# Side-chain chemistry at the interface of a minibinder with MreB

A surface that mixes exposed hydrophobic side chains with positive charges poses two problems at once: a binder must cover the nonpolar groups while leaving the charged ones access to water or a polar partner. Such a site, formed mostly by loops, occurs on the rod shape-determining protein MreB from Hymenobacter, a bacterial relative of actin.

Target sequence: MLDLFASSNLYVKIYPDEMEVTYLKDNLTIRRQASQKFSSDRMLIADFHAAEEHLKSIIKELPTRWRSHTMLIQHMVDLGGGLYEVEKRALRDISDHVGAKRVFIVPHTDELSTEEAVHKLAMGLKGGAFMPPDLVT

Starting minibinder, 77 residues: SEELEDKMLAYMDKIFQQAEDYKKANGGNVSEKELYDFLVDGFKEMRKTLQVDVDEDVFLQAFKKFIAKMIDEVLNQ

Here is the predicted structure of the unmutated complex.
Amino acid sequence: MLDLFASSNLYVKIYPDEMEVTYLKDNLTIRRQASQKFSSDRMLIADFHAAEEHLKSIIKELPTRWRSHTMLIQHMVDLGGGLYEVEKRALRDISDHVGAKRVFIVPHTDELSTEEAVHKLAMGLKGGAFMPPDLVT
Amino acid sequence: SEELEDKMLAYMDKIFQQAEDYKKANGGNVSEKELYDFLVDGFKEMRKTLQVDVDEDVFLQAFKKFIAKMIDEVLNQ
């Protein structure tokens, strides 16, 4: 789809059966428990469809509804060895399915401030030598 | 420009709300064609109100996919 509007920059934190989404331009945050559980004891994203629908429902309430999205997405559960490739793919697939044009994964659980998230996304979008070392695509 | 984009996005929220109200006013029974015609009129009015210097046909073509998305969301509620 040709994008007539600049992408909205979203910071997405995924918790067990809960998501927090911040629209970085306005520093507007919605944090919400999922009505349909998507996590299990072993996997933060066990029900892929439920996670997608929950994320979509939050995004629909942001003043970004008609924009494409650039997402900084963070897996807030410490897996004791870093984020596995299967979890990275799950995060990217969820993001792609909700309409993200660009996706950057934060592979650790340390919360970013809004200022830090804005900076990391700006550098990630430049890419190359500017790519922050703690972001993966 | 960012200001024009923000105004267009706000107007598009208004157009979408008007489309939902239109469907509700008709007892929830609106055809895809009726909804399309309603939305096209809304986008024509947006172009005029915001004084966008683009031919009407070019403007509507640029928003074609947004109109389709709005139809889908209104009819699948």

All structures and binding outcomes described here are computed by a model rather than measured.

In the starting complex, binder helices 1 and 3 surround the target's Leu4, Phe5 and Trp66 with largely nonpolar side chains, while acidic binder residues pair with its Lys25, Arg65 and Arg67. Each variant makes changes to the best binder so far, called the reference, and is compared with it.

## The surface around target Phe5 and Trp66

The first variant combines L9D, V54M and K69R and is a poorer predicted binder. In the reference, binder Leu9 rests against the target's Phe5, Trp66 and Arg67, binder Lys69 lies on that same tryptophan, and binder Val54 has no lasting contact. The variant cannot be placed reliably on the target, so its contacts offer no explanation, and no single change can be blamed.

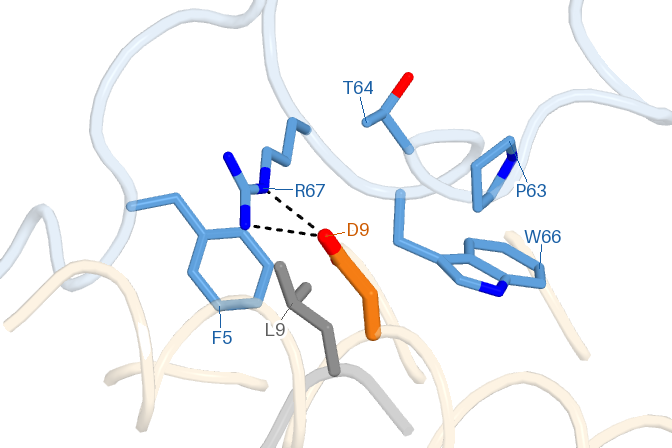
L9D near target Phe5, Trp66 and Arg67, with the old side chain in gray, the new one in orange and target residues in blue. Each close-up shows one of several predicted models, with close polar atoms joined by dashes; the description keeps to bonds found in a majority of the models.

With L9V, F16Y and F66Y, the design is predicted to bind more tightly and becomes the reference. Binder Val9 keeps target Phe5 and Arg67 but gives up Trp66, and binder Tyr16 preserves the packing on target Arg65 and Trp66. Binder Tyr66 adds contact with target Leu2 and a hydrogen bond to the backbone of target Leu4. These additions may help, although the three changes cannot be separated.

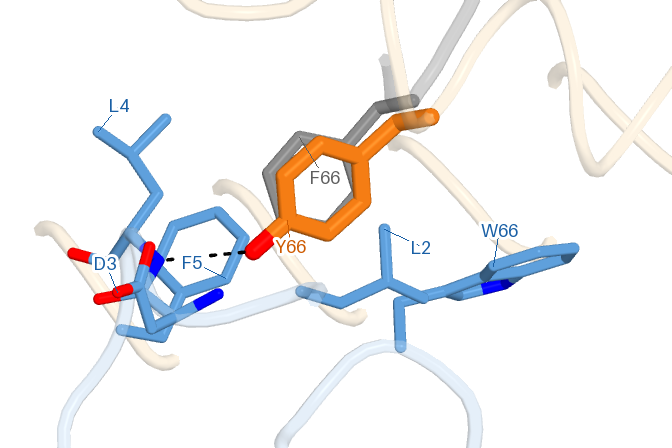
F66Y beside target Leu2, Leu4, Phe5 and Trp66.

M12F together with A62L gives a poorer predicted binder. Binder Phe12 touches target Phe5 and Trp66 as the methionine does, and binder Leu62 packs against target Leu4, which the alanine only grazes. The contacts do not explain the decline, though the bulkier side chains may be harder to accommodate.

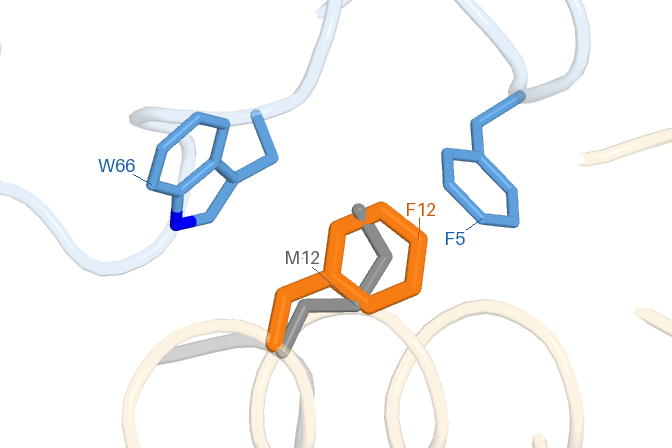
M12F with target Phe5 and Trp66.

The variant carrying V9E, M12P and D13N is predicted to bind more weakly. The binder shifts: its Glu9 pairs with target Lys25 but approaches the like-charged target Asp26, and its Asn13 bonds to the backbone of target Pro63 in place of Trp66. Binder Pro12 and Glu5 lose target Phe5, and binder Glu2 loses its salt bridge. Proline lacks a backbone amide hydrogen and may disturb helix 1, but its effect is not isolated.

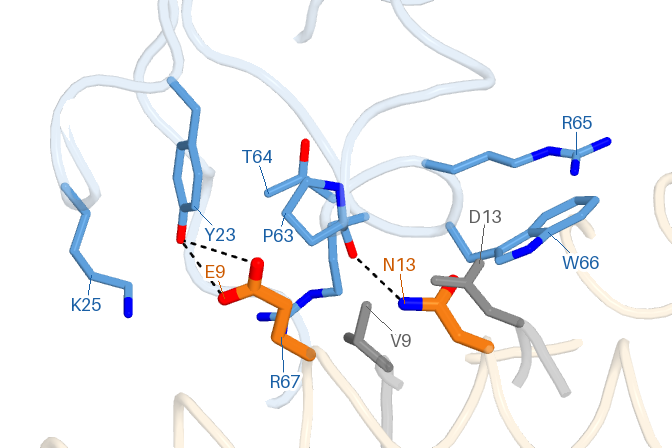
V9E and D13N among target Tyr23, Lys25, Pro63 and Trp66.

Combining E5L, V9H and F63Y produces a far poorer predicted binder, with no dependable placement. In the reference, binder Glu5 touches target Phe5, bonds to the backbone of target Ala6 and pairs with target Arg67, while binder Phe63 covers the target's Leu4 and Phe5. Leucine cannot reproduce the polar interactions of glutamate, and the other two changes bring polar groups into nonpolar contacts. Any of these could contribute.

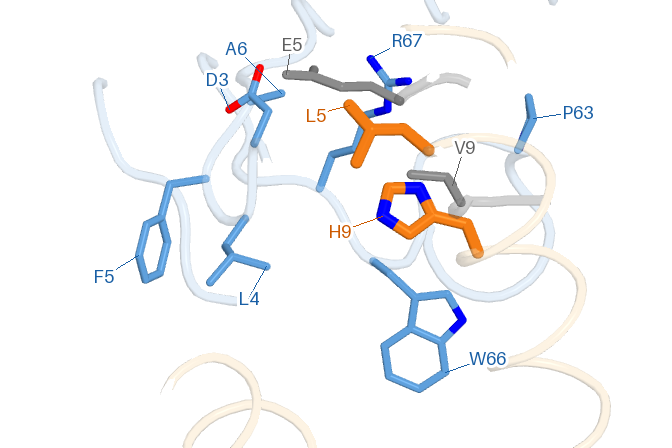
E5L and V9H near target Phe5, Ala6 and Arg67.

## The edge along target Arg65

M12V, D13E and Y16N together are predicted to weaken binding. Binder Glu13 retains the hydrogen bond to target Trp66 and gains a salt bridge to target Arg65, whereas binder Asn16 loses the tyrosine's packing on that arginine. Binder Val12 still touches both target aromatic rings. Smaller side chains at positions 12 and 16 plausibly cover the site less well, and the added ion pair does not secure an overall gain.

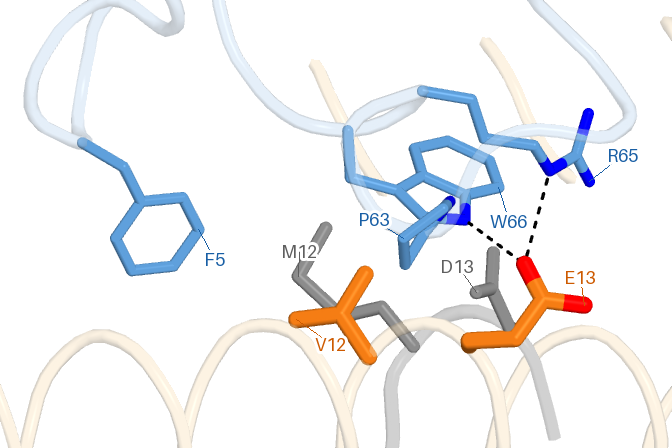
D13E and M12V with target Phe5, Arg65 and Trp66.

The pair K69G and E73D leaves predicted binding about the same, and the reference stands. Glycine gives up the contacts of binder Lys69 with target Leu2 and Trp66, while binder Asp73 maintains the salt bridge to target Arg65. This suggests that the lysine's packing is dispensable and that a shorter acid suffices.

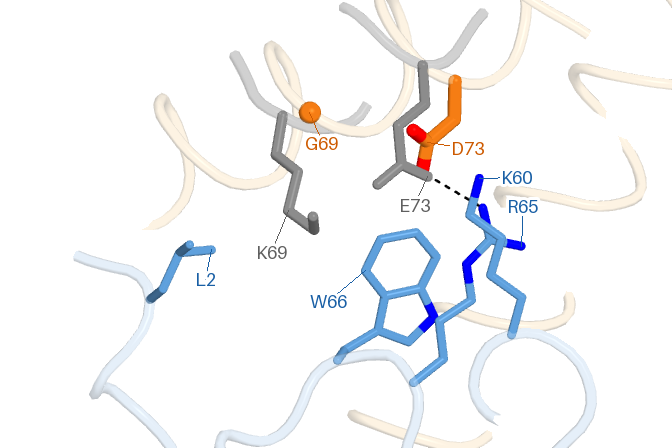
E73D and K69G near target Leu2, Arg65 and Trp66.

## The target loop from Pro63 to Arg67

Introducing V9D and D13N yields a better predicted binder, which becomes the reference. Binder Asp9 leaves target Phe5, touches target Thr64 and forms a salt bridge with target Arg67. Binder Asn13 keeps the hydrogen bond to target Trp66 and adds one to the backbone of target Pro63, consistent with an amide's ability to donate where a carboxylate only accepts.

Elsewhere, binder Val54 reaches target Leu2 and binder Glu73 pairs with target Lys60, while binder Tyr16 loses target Arg65 and binder Tyr66 its hydrogen bond. Asp9 and Asn13 each appear in an earlier, poorer variant, so their value may depend on context or may be masked there by the accompanying changes.

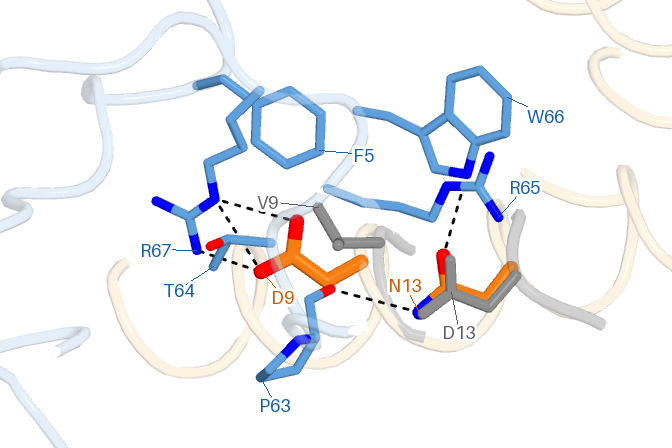
V9D and D13N beside target Pro63, Thr64, Trp66 and Arg67.

A variant with D9Y, V54F and Y66F is predicted to bind far more weakly. No reliable complex emerges, so its contacts are unknown. Tyrosine cannot replace the salt bridge from binder Asp9 to target Arg67, which is one possible cause; extra bulk beside target Leu2 and removal of the hydroxyl at binder position 66 are others.

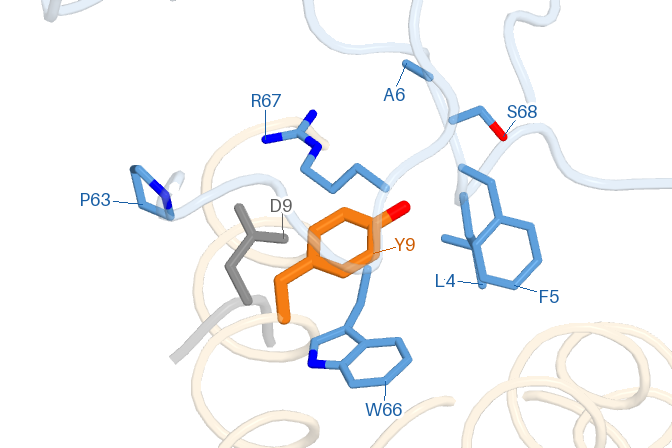
D9Y with target Phe5, Pro63, Trp66 and Arg67.

The combination of N13K, Y22W and E32L is a far poorer predicted binder, again without a well-defined position on the target. Of the replaced binder residues, only Asn13 makes steady contact, through its hydrogen bonds to target Pro63 and Trp66. A lysine beside this arginine-bearing loop is therefore a reasonable suspect, although the other changes could affect the binder's fold.

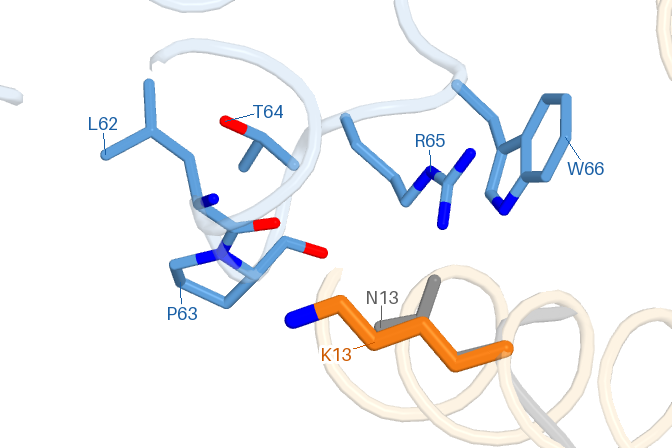
N13K near target Pro63, Arg65 and Trp66, with the variant superimposed on the reference pose.

E73Q alone makes little difference to predicted binding and is not carried forward. Binder Glu73 forms salt bridges with target Lys60 and Arg65; the glutamine instead hydrogen-bonds to that arginine and still lies against target Trp66. A neutral polar partner appears adequate here.

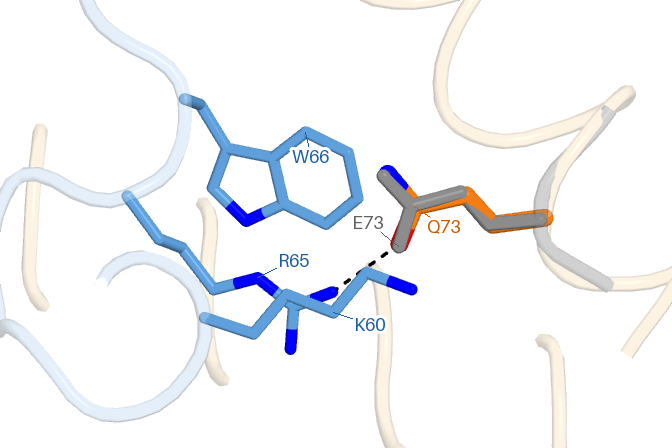
E73Q with target Lys60, Arg65 and Trp66.

With the single change D9F, the design is predicted to bind far more weakly. Binder Phe9 packs against the target's Phe5, Trp66 and Arg67, but the salt bridge disappears and the binder shifts. Its Met8 and Met12 both lose target Phe5, and its Val54 loses target Leu2. The ring seems to make its own contacts at the expense of the surrounding interface.

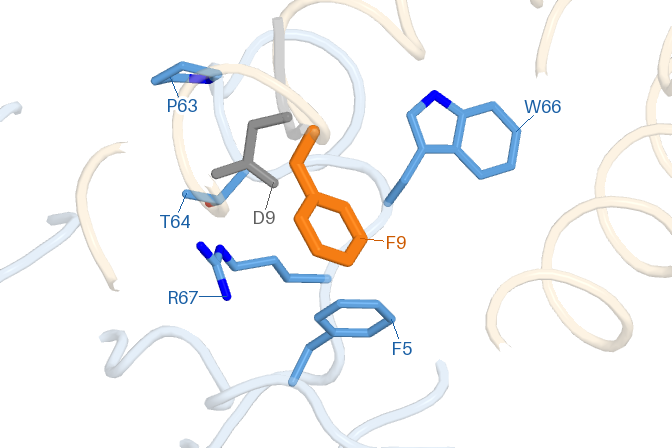
D9F beside target Phe5, Thr64, Trp66 and Arg67.

The charge reversal E73K makes a far poorer predicted binder, for which no trustworthy arrangement is found. In the reference, this binder position faces target Lys60 and Arg65. Because aspartate and glutamine are both tolerated, repulsion between positive charges is a likelier explanation than loss of the salt bridges alone.

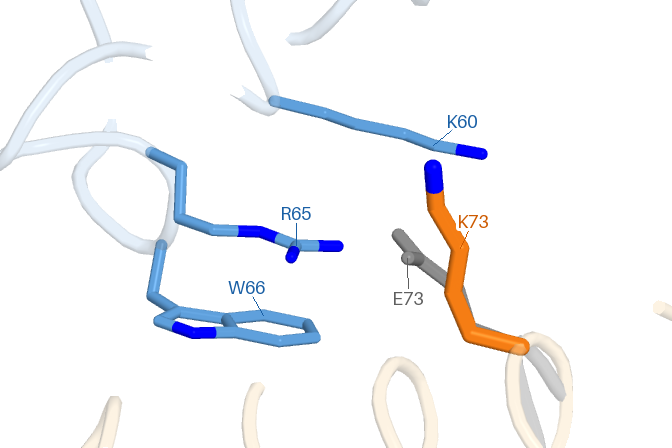
E73K near target Lys60, Arg65 and Trp66, with the variant overlaid on the reference pose.

When D9T accompanies N13K, predicted binding is far weaker, and the binder's placement is uncertain. The changes remove both the acid that pairs with target Arg67 and the amide that bonds to target Pro63 and Trp66. Both variants containing binder Lys13 fare badly, which fits an aversion to positive charge near this loop, but neither tests the lysine alone.

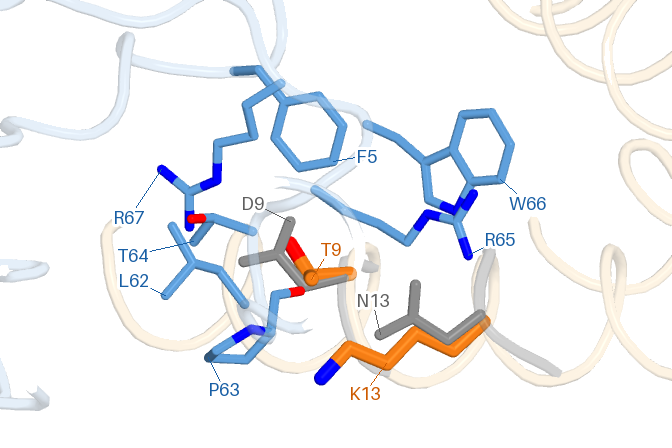
D9T and N13K near target Pro63, Trp66 and Arg67, with the variant laid onto the reference pose.

## Nonpolar contacts of binder helix 3 and the preceding loop

Y66V is predicted to bind more tightly and becomes the reference. Binder Tyr66 touches target Phe5 and Trp66, whereas the valine touches only the tryptophan, and binder Glu73 also loses its salt bridge to target Lys60. These losses do not account for the gain. A smaller side chain may let the helix settle more comfortably, but this remains conjecture.

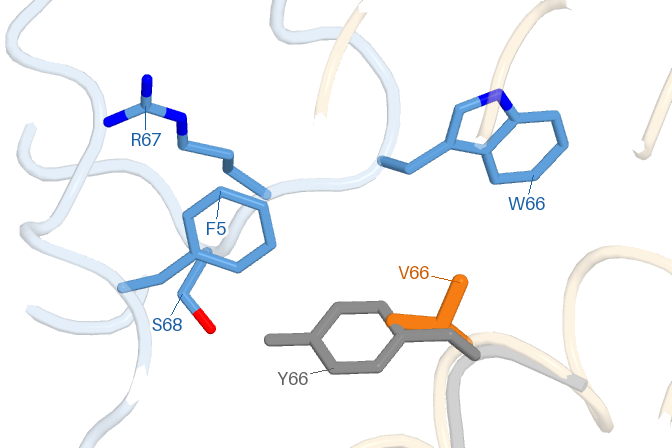
Y66V with target Phe5, Trp66 and Arg67.

V54M leaves predicted binding essentially unchanged, so the valine is retained. Binder Met54 keeps the contact with target Leu2 and extends to target Leu4. Extra nonpolar contact from this binder loop evidently adds little.

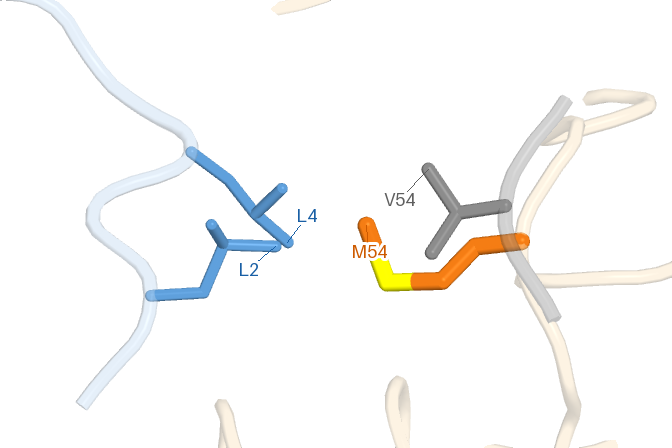
V54M beside target Leu2 and Leu4.

## The interface as a whole

The best design overall is the Y66V variant, which differs from the start by L9D, D13N, F16Y and F66V. It is a far better predicted binder than the starting design, and its interface is modelled with confidence.

Final sequence: SEELEDKMDAYMNKIYQQAEDYKKANGGNVSEKELYDFLVDGFKEMRKTLQVDVDEDVFLQAFKKVIAKMIDEVLNQ

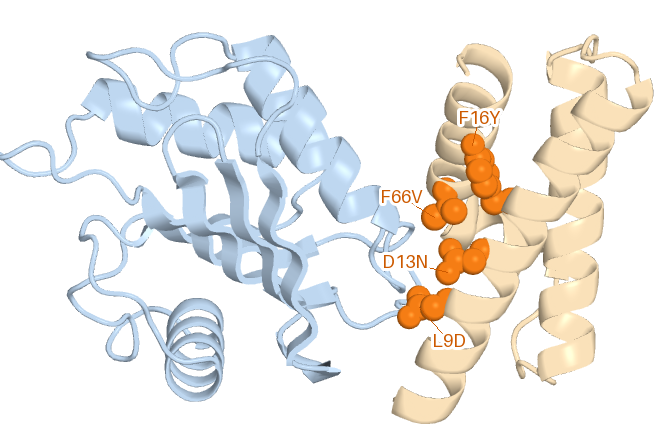
The final complex, with the target in pale blue, the binder in pale orange and side chains that differ from the start as orange spheres.

The predictions favor a nonpolar center bordered by acidic and neutral polar groups. Binder Met8, Met12 and Phe63 cover target Phe5; binder Phe59, Ala62 and Phe63 meet target Leu4; and binder Met12, Tyr16, Val66 and Met70 surround target Trp66. Most of these roles rest on modelled contacts alone, but at position 66 a direct comparison favors compact valine over tyrosine.

At the border, the favored binder keeps Glu5 and Asp6 facing target Arg67, with the aspartate also reaching target Lys25. It combines a short acid at position 9, also for target Arg67, with an amide at position 13 for target Trp66 and the Pro63 backbone. Position 73 accepts an acid or glutamine opposite target Arg65.

The predictions most clearly disfavor phenylalanine at binder position 9 and lysine at 73. Lysine at 13, proline at 12 and removal of the acid at 5 also merit caution, although each occurs only alongside other changes. On this site, matching the charges and hydrogen-bonding groups of the target loop appears to serve predicted binding better than adding bulk.